Q: A phenylalanine sits on a strand in the binding site of this target, an mRNA interferase from Bacillota. How does the 92-residue minibinder fit around it?

Target: MMKENWVYCRGDIYCANLDPVVGSEQGGIRPVIVIQNDTGNKHAPTLIVATVTTRIHKKANMPTHFVIYDNPAFKEASVVQLEQIRTIDKSRIDNYLGMVSAASL

Starting binder: ATEKEKKRSEKLIKFLFAVGDQLAKYEKRLKKNPEFLSMSDEEKEETLKALHGKVVLEKFKQYSPVLDIPGLPGLESRVEVPPKMLRELLSQ

Computed backbone of the complex, before any changes:
Amino acid sequence: MMKENWVYCRGDIYCANLDPVVGSEQGGIRPVIVIQNDTGNKHAPTLIVATVTTRIHKKANMPTHFVIYDNPAFKEASVVQLEQIRTIDKSRIDNYLGMVSAASL
Amino acid sequence: ATEKEKKRSEKLIKFLFAVGDQLAKYEKRLKKNPEFLSMSDEEKEETLKALHGKVVLEKFKQYSPVLDIPGLPGLESRVEVPPKMLRELLSQ
């Protein structure tokens, strides 16, 4: 869990526990990208996130999976899963991994 | 990675932020909606998933030429946001 006074910012990448899941939801401990703006991040108990996986060899076979290259938070290219956008409680956040490039903002 | 791939990644992130901004507005309004508040936890999660899919598809239509991707055929939701509830989200 992050420390009590942690500030969540759009573009941050965290490791999050996504269990338990319902239906086709991706579970387990996964990287997520915070995609809502900082006003919502400050006041809400939840974050809107996009789920990421490093299983690059499966990337091109799913039209809703998009590859992110050259991000310092990941050791290799990573896949964003557009069908796995979630609103998650901040208690699911384990640790900070980094942020997307400032140029991407 | 190539310069083309880096630019594509940047466009993807901008698309995701546009989705996130729109979802934040709708979810803030949804969490004040009496019909939504009366739902079970499972019904709330299903409604949120339907809203997520709807917004992703709407924003993708706006961004698809920039992302150079033909479409998102596997993203259509089988569950829809109740029409009255959706109208209230859009009107606020």

A: That is target Phe66. The binder's first helix crosses it and the neighboring hydrophobic surface, while the third helix and a later loop add contacts. Every structure and outcome here comes from prediction and its scoring, not from measurement. Each trial modifies the baseline, the best design so far, and only improvements carry forward.

Q: The first trial is L16N, at a first-helix leucine touching target Val80. What happens?

A: It is predicted to bind far worse, and no reliable pose emerges. A polar amide probably pays to shed water in this hydrophobic spot and gets little back.

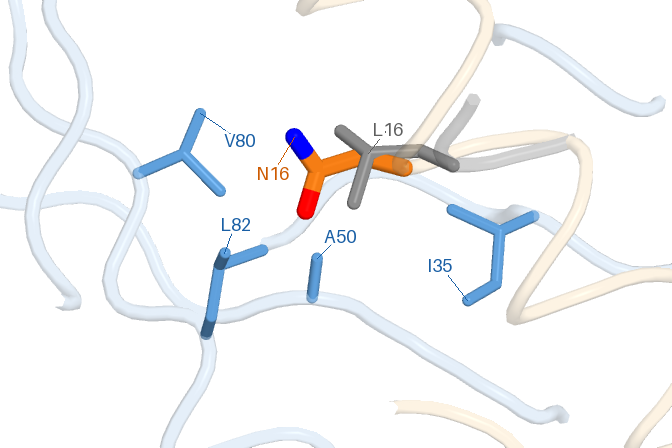
L16N overlaid on the baseline pose, with the old side chain gray, the new one orange, and target Ile35, Ala50, Val80 and Leu82 blue. The close-ups each come from a single predicted structure, whose polar contacts are dashed; the discussion ignores those that don't recur across predictions.

Q: What about L12M with H52V? Binder Leu12 touches target Phe66, while third-helix His52 rests against target Ile85 and Arg86, hydrogen-bonding to Thr87 and the Ile85 backbone.

A: Predicted binding is about unchanged. Met12 keeps its predecessor's contact, and Val52 retains only the packing against target Ile85. New first-helix contacts may offset the lost hydrogen bonds.

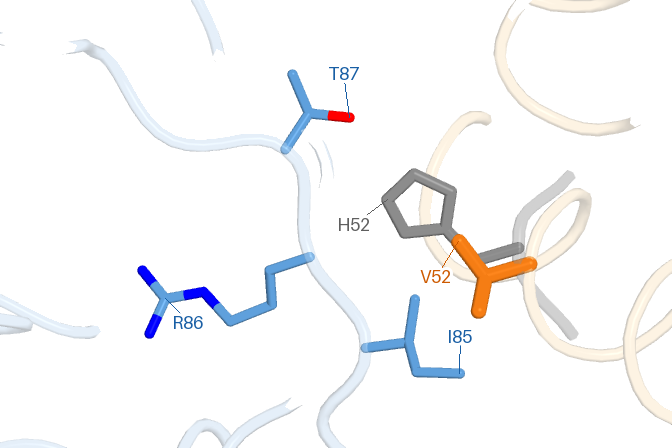
H52V beside target Ile85, Arg86 and Thr87.

Q: And L12N with Y26N, changing that same leucine and a first-helix tyrosine with no lasting target contact?

A: The score stays about level. The pose shifts, with Asn12 still against target Phe66 and binder Leu16 joining it, which may cushion the polar substitution.

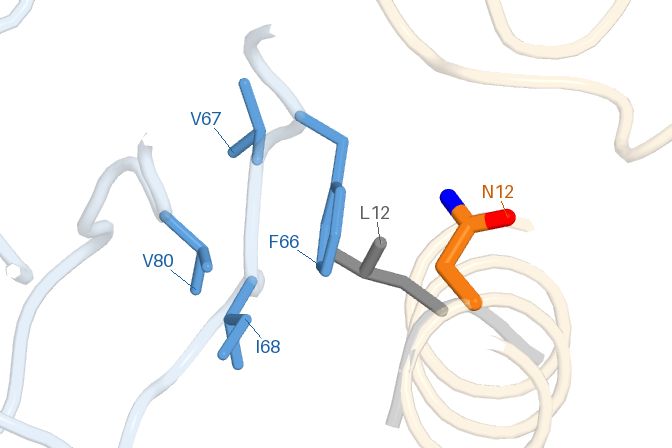
L12N near target Phe66, Val67, Ile68 and Val80.

Q: Binder Ile13 lies against target Val100 and Ser104. How does I13L fare?

A: It is predicted to bind about equally well. Leucine meets target Val100 and Leu105, so either hydrophobic shape seems to fit.

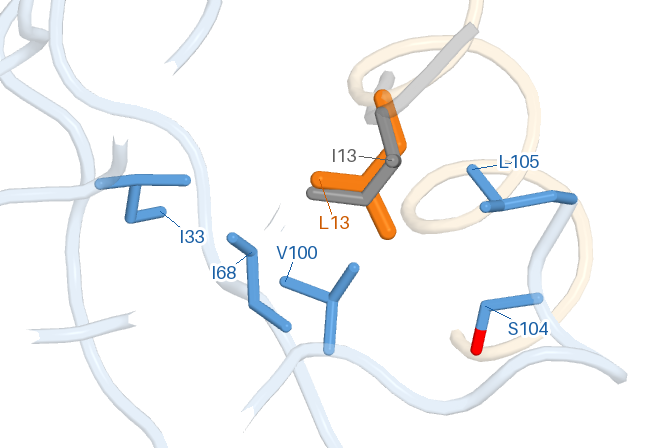
I13L among target Ile68, Val100, Ser104 and Leu105.

Q: What does H52L do to the binder's hydrogen-bonded contact with target Ile85 through Thr87?

A: The modelled interaction holds roughly steady. Leucine touches only target Ile85, while binder Glu10 and Lys14 gain target Ala103 and Ser104. As with valine, the histidine's bonds appear replaceable.

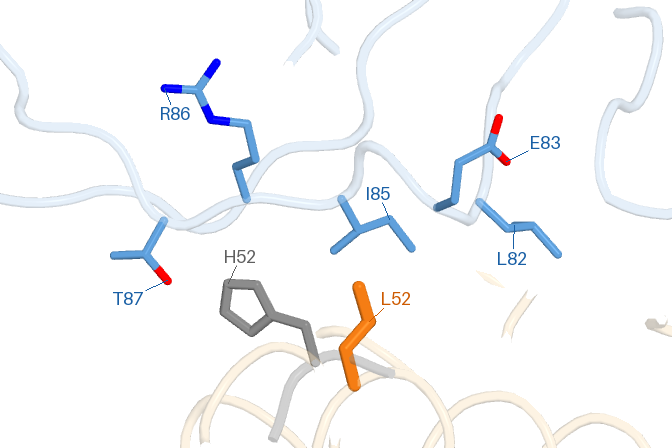
H52L beside target Ile85, Arg86 and Thr87.

Q: Phe17, in the binder's first helix, nestles among target Arg10, Gly11, Ile35 and Leu105. What follows from F17V?

A: The modelled interaction gets much weaker. Val17 reaches only target Arg10, through packing and a backbone hydrogen bond, and binder Leu16 loses target Val80. Valine is probably too small to fill the ring's space.

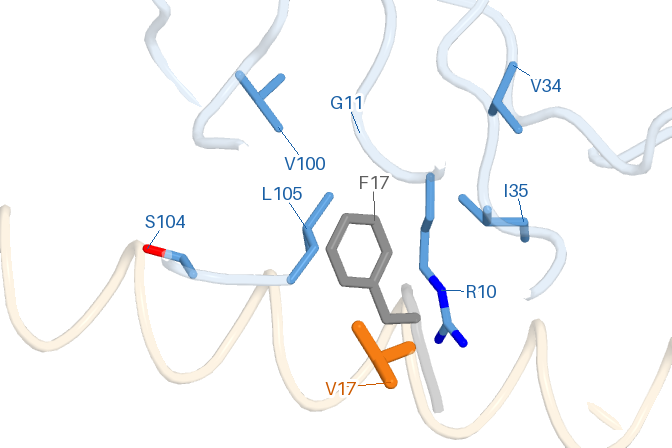
F17V among target Arg10, Gly11, Ile35 and Leu105.

Q: How about L16V, at the leucine facing target Val80?

A: Little changes in predicted binding. Valine contacts target Ile35, Val80 and Leu82, suggesting that a smaller side chain suffices here if it is hydrophobic.

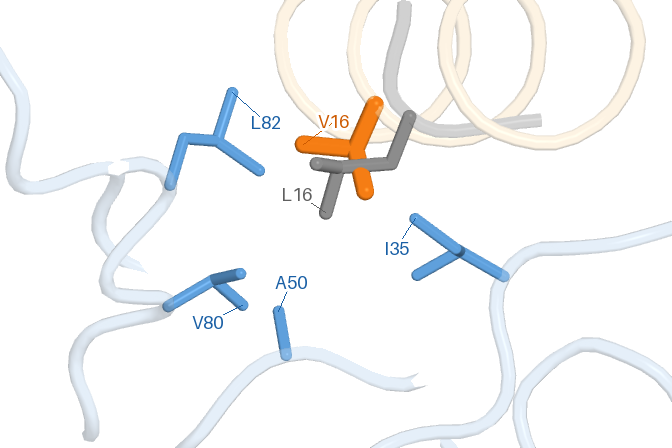
L16V near target Ile35, Ala50, Val80 and Leu82.

Q: L16Y replaces that leucine together with K31R, at a first-helix lysine hydrogen-bonded to target Thr46. What results?

A: The pair roughly ties with the baseline by the score. Tyr16 spreads over target Ala50, Phe66 and Val80 through Leu82, hydrogen-bonding to the target backbone, while Arg31 rests on target Pro45. The ring seems to fit, though lost contacts at binder Leu72 and Pro73 may cancel any gain.

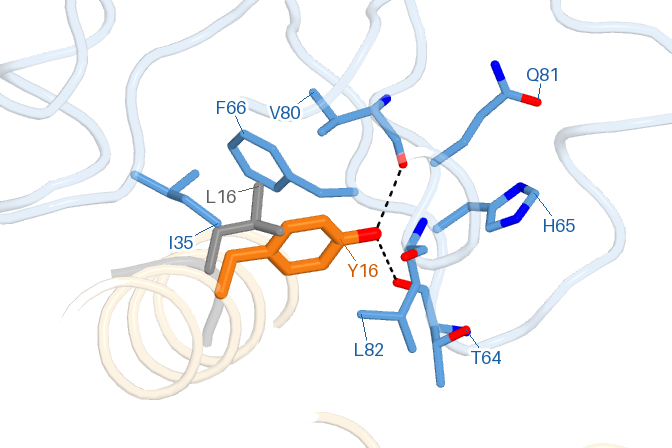
L16Y among target Thr64, Phe66, Val80, Gln81 and Leu82.

Q: And L16R, again opposite target Val80?

A: This is expected to be a far weaker binder, with no dependable pose. Burying a charge among hydrophobic side chains is the likely cost.

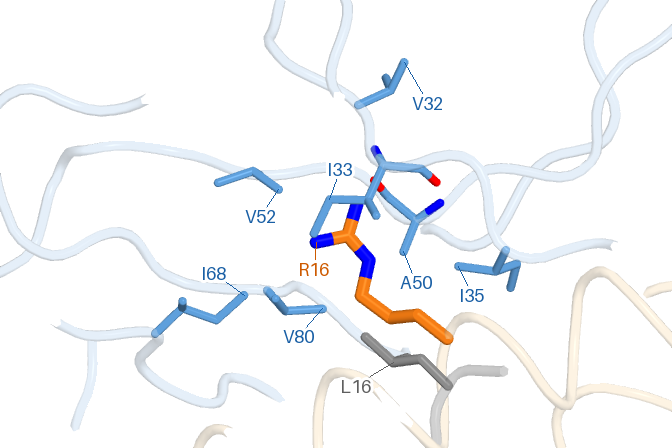
L16R overlaid on the baseline pose, near target Ile35, Ala50 and Val80.

Q: In the binder's loop, Ile69 touches target Phe66, and Leu72 touches target Thr64 and Leu82. What do I69Q and L72I do?

A: Together they are predicted to improve binding, and both enter the baseline. Gln69 keeps target Phe66 and hydrogen-bonds to the backbone of target Pro63, while Ile72 keeps target Leu82. Binder Arg8, Glu10 and Asp21 also gain contacts. The new bond may anchor the loop, but neither mutation can be credited alone.

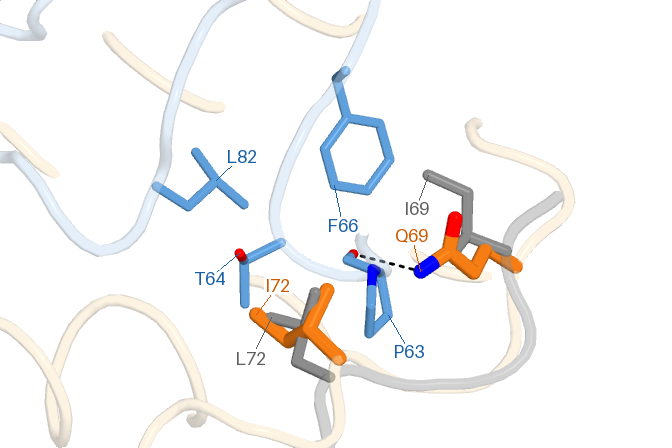
I69Q and L72I beside target Pro63, Thr64, Phe66 and Leu82.

Q: Binder Leu12 now touches target Phe66 and Ile68. What does L12M do alone?

A: Predicted binding stays much the same. Methionine retains only target Phe66, and binder Ser9 gains a hydrogen bond to the backbone of target Val67, perhaps an even trade.

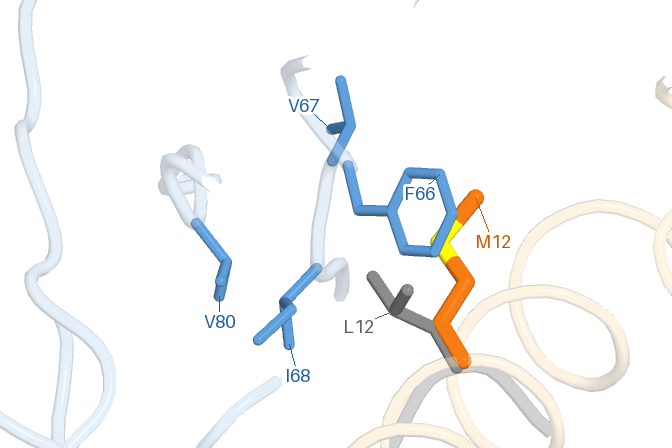
L12M near target Phe66, Val67, Ile68 and Val80.

Q: What of E5L with K49P? First-helix Glu5 leans on target Tyr69, and third-helix Lys49 forms a salt bridge with target Glu25.

A: That design is inferior by the score. Leu5 still meets target Tyr69, but Pro49 has no stable partner, and binder Arg8 loses target Phe66. Proline removes the charge and may disturb the helix, though its effect is not isolated.

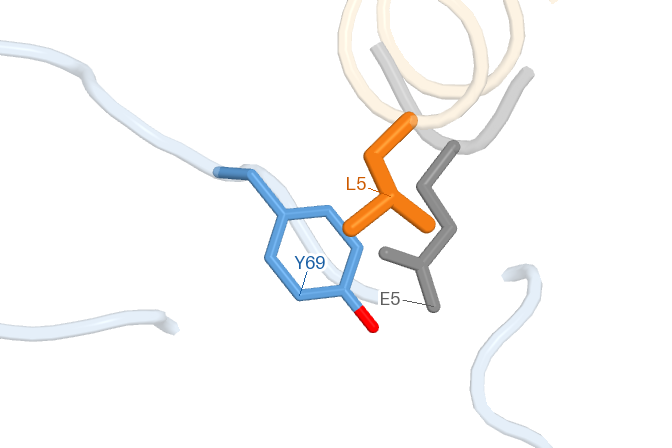
E5L beside target Tyr69.

Q: Next come K14A and V19F in the first helix. Lys14 touches target Ser104, and Val19 just grazes target Ile85. How do they fare?

A: They are predicted to impair binding severely. Ala14 loses the contact, Phe19 settles against target Ile85, and binder Asp21 lets go of target Asn37. The bulky ring may displace the helix, or the missing lysine may matter.

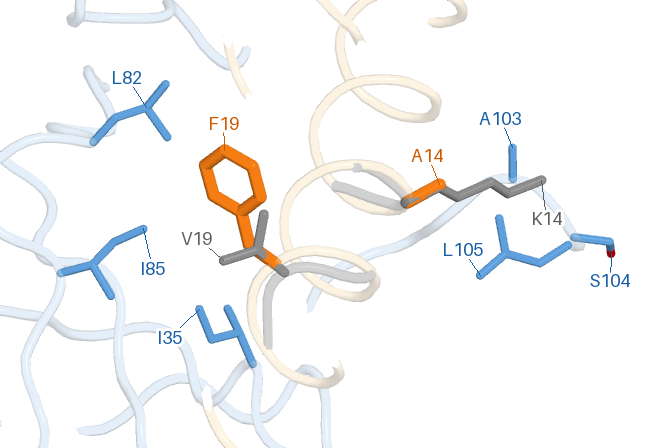
K14A and V19F with target Ile35, Leu82, Ile85 and Ser104.

Q: What about L16V with F17D? The leucine now touches target Ala50 and Val80, and the phenylalanine still sits among target Arg10, Gly11, Ile35 and Leu105.

A: The result is far inferior by the score, with no trustworthy pose. Since L16V is tolerated in the starting design, suspicion falls on aspartate, a small, charged substitute for a hydrophobic ring.

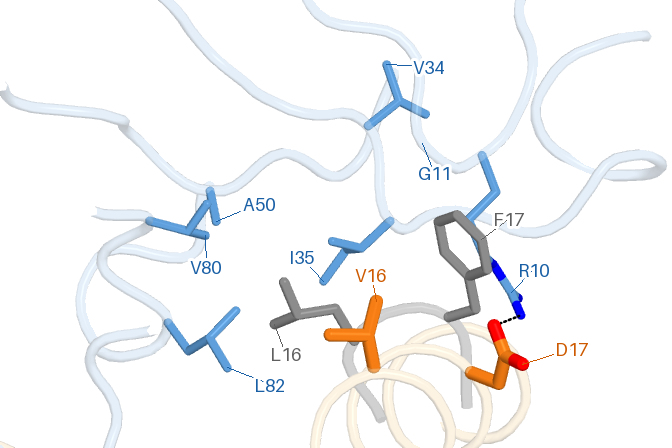
L16V and F17D among target Arg10, Ile35, Ala50 and Val80.

Q: And L23Y with K49L, where binder Leu23 touches target Ile48 and binder Lys49 pairs with target Glu25?

A: The modelled interaction gets weaker. Tyr23 keeps target Ile48, Leu49 makes no lasting contact, and binder Ser9 and Leu12 lose target Ile68. Either the added bulk or the lost salt bridge could be responsible.

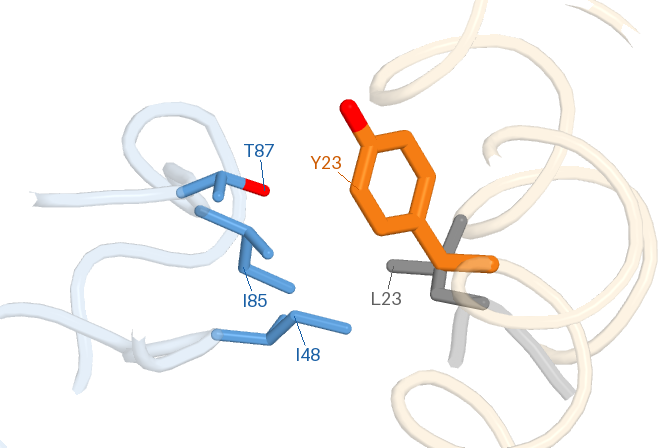
L23Y near target Ile48, Ile85 and Thr87.

Q: Gly71, in the binder's loop, has no consistent target contact. What does G71S do?

A: It is predicted to bind better and joins the baseline. Serine has no consistent partner either, so the contacts do not explain the gain.

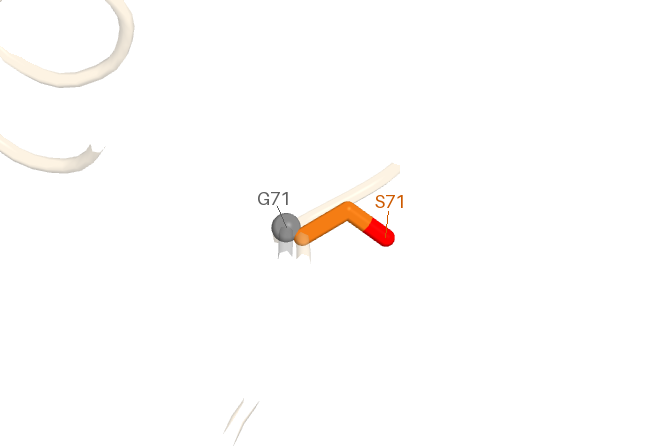
G71S, with no target residue close enough to draw.

Q: In this baseline, binder Lys49 no longer holds the target steadily. What happens with K49R?

A: Expected binding is about the same, so lysine stays. Arginine forms a salt bridge with target Glu25, which suggests that this pairing adds little by itself.

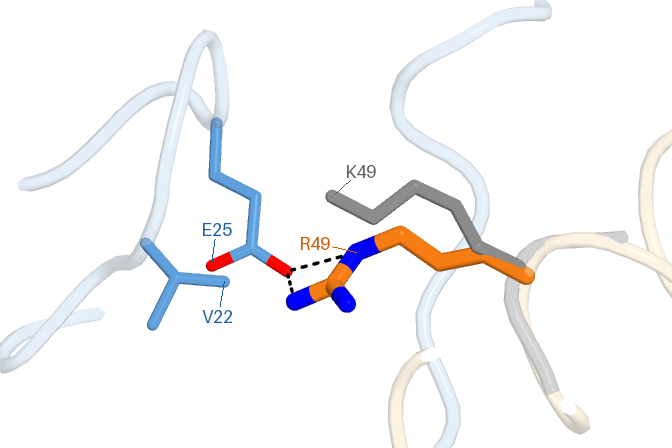
K49R near target Val22 and Glu25.

Q: Which design is best overall?

A: The one carrying I69Q, G71S and L72I, which has a confidently modelled interface and is predicted to bind better than the start: ATEKEKKRSEKLIKFLFAVGDQLAKYEKRLKKNPEFLSMSDEEKEETLKALHGKVVLEKFKQYSPVLDQPSIPGLESRVEVPPKMLRELLSQ

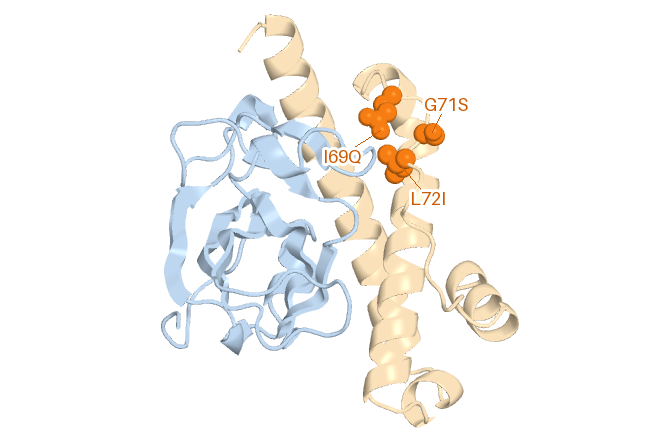
The final complex, with the target pale blue, the binder pale orange, and the side chains changed by I69Q, G71S and L72I as orange spheres.

Q: What does this target want from a binder?

A: The predictions favor a hydrophobic center on the binder's first helix. Position 17 does best, among the residues tried, with phenylalanine reaching target Arg10, Gly11, Ile35 and Leu105. Position 16 needs a hydrophobic or aromatic side chain against target Val80. In the binder's loop, they favor Gln69 bonding to the target backbone together with Ile72 against target Phe66 and Leu82, plus Ser71.

Binder positions 12, 13 and 52 tolerate the substitutions tried, and position 49 accepts lysine or arginine. The pairs K14A with V19F, E5L with K49P, and L23Y with K49L are disfavored, without a clear culprit in any. Above all, the predictions argue against asparagine or arginine at binder position 16 and against trading the ring at 17 for a small side chain.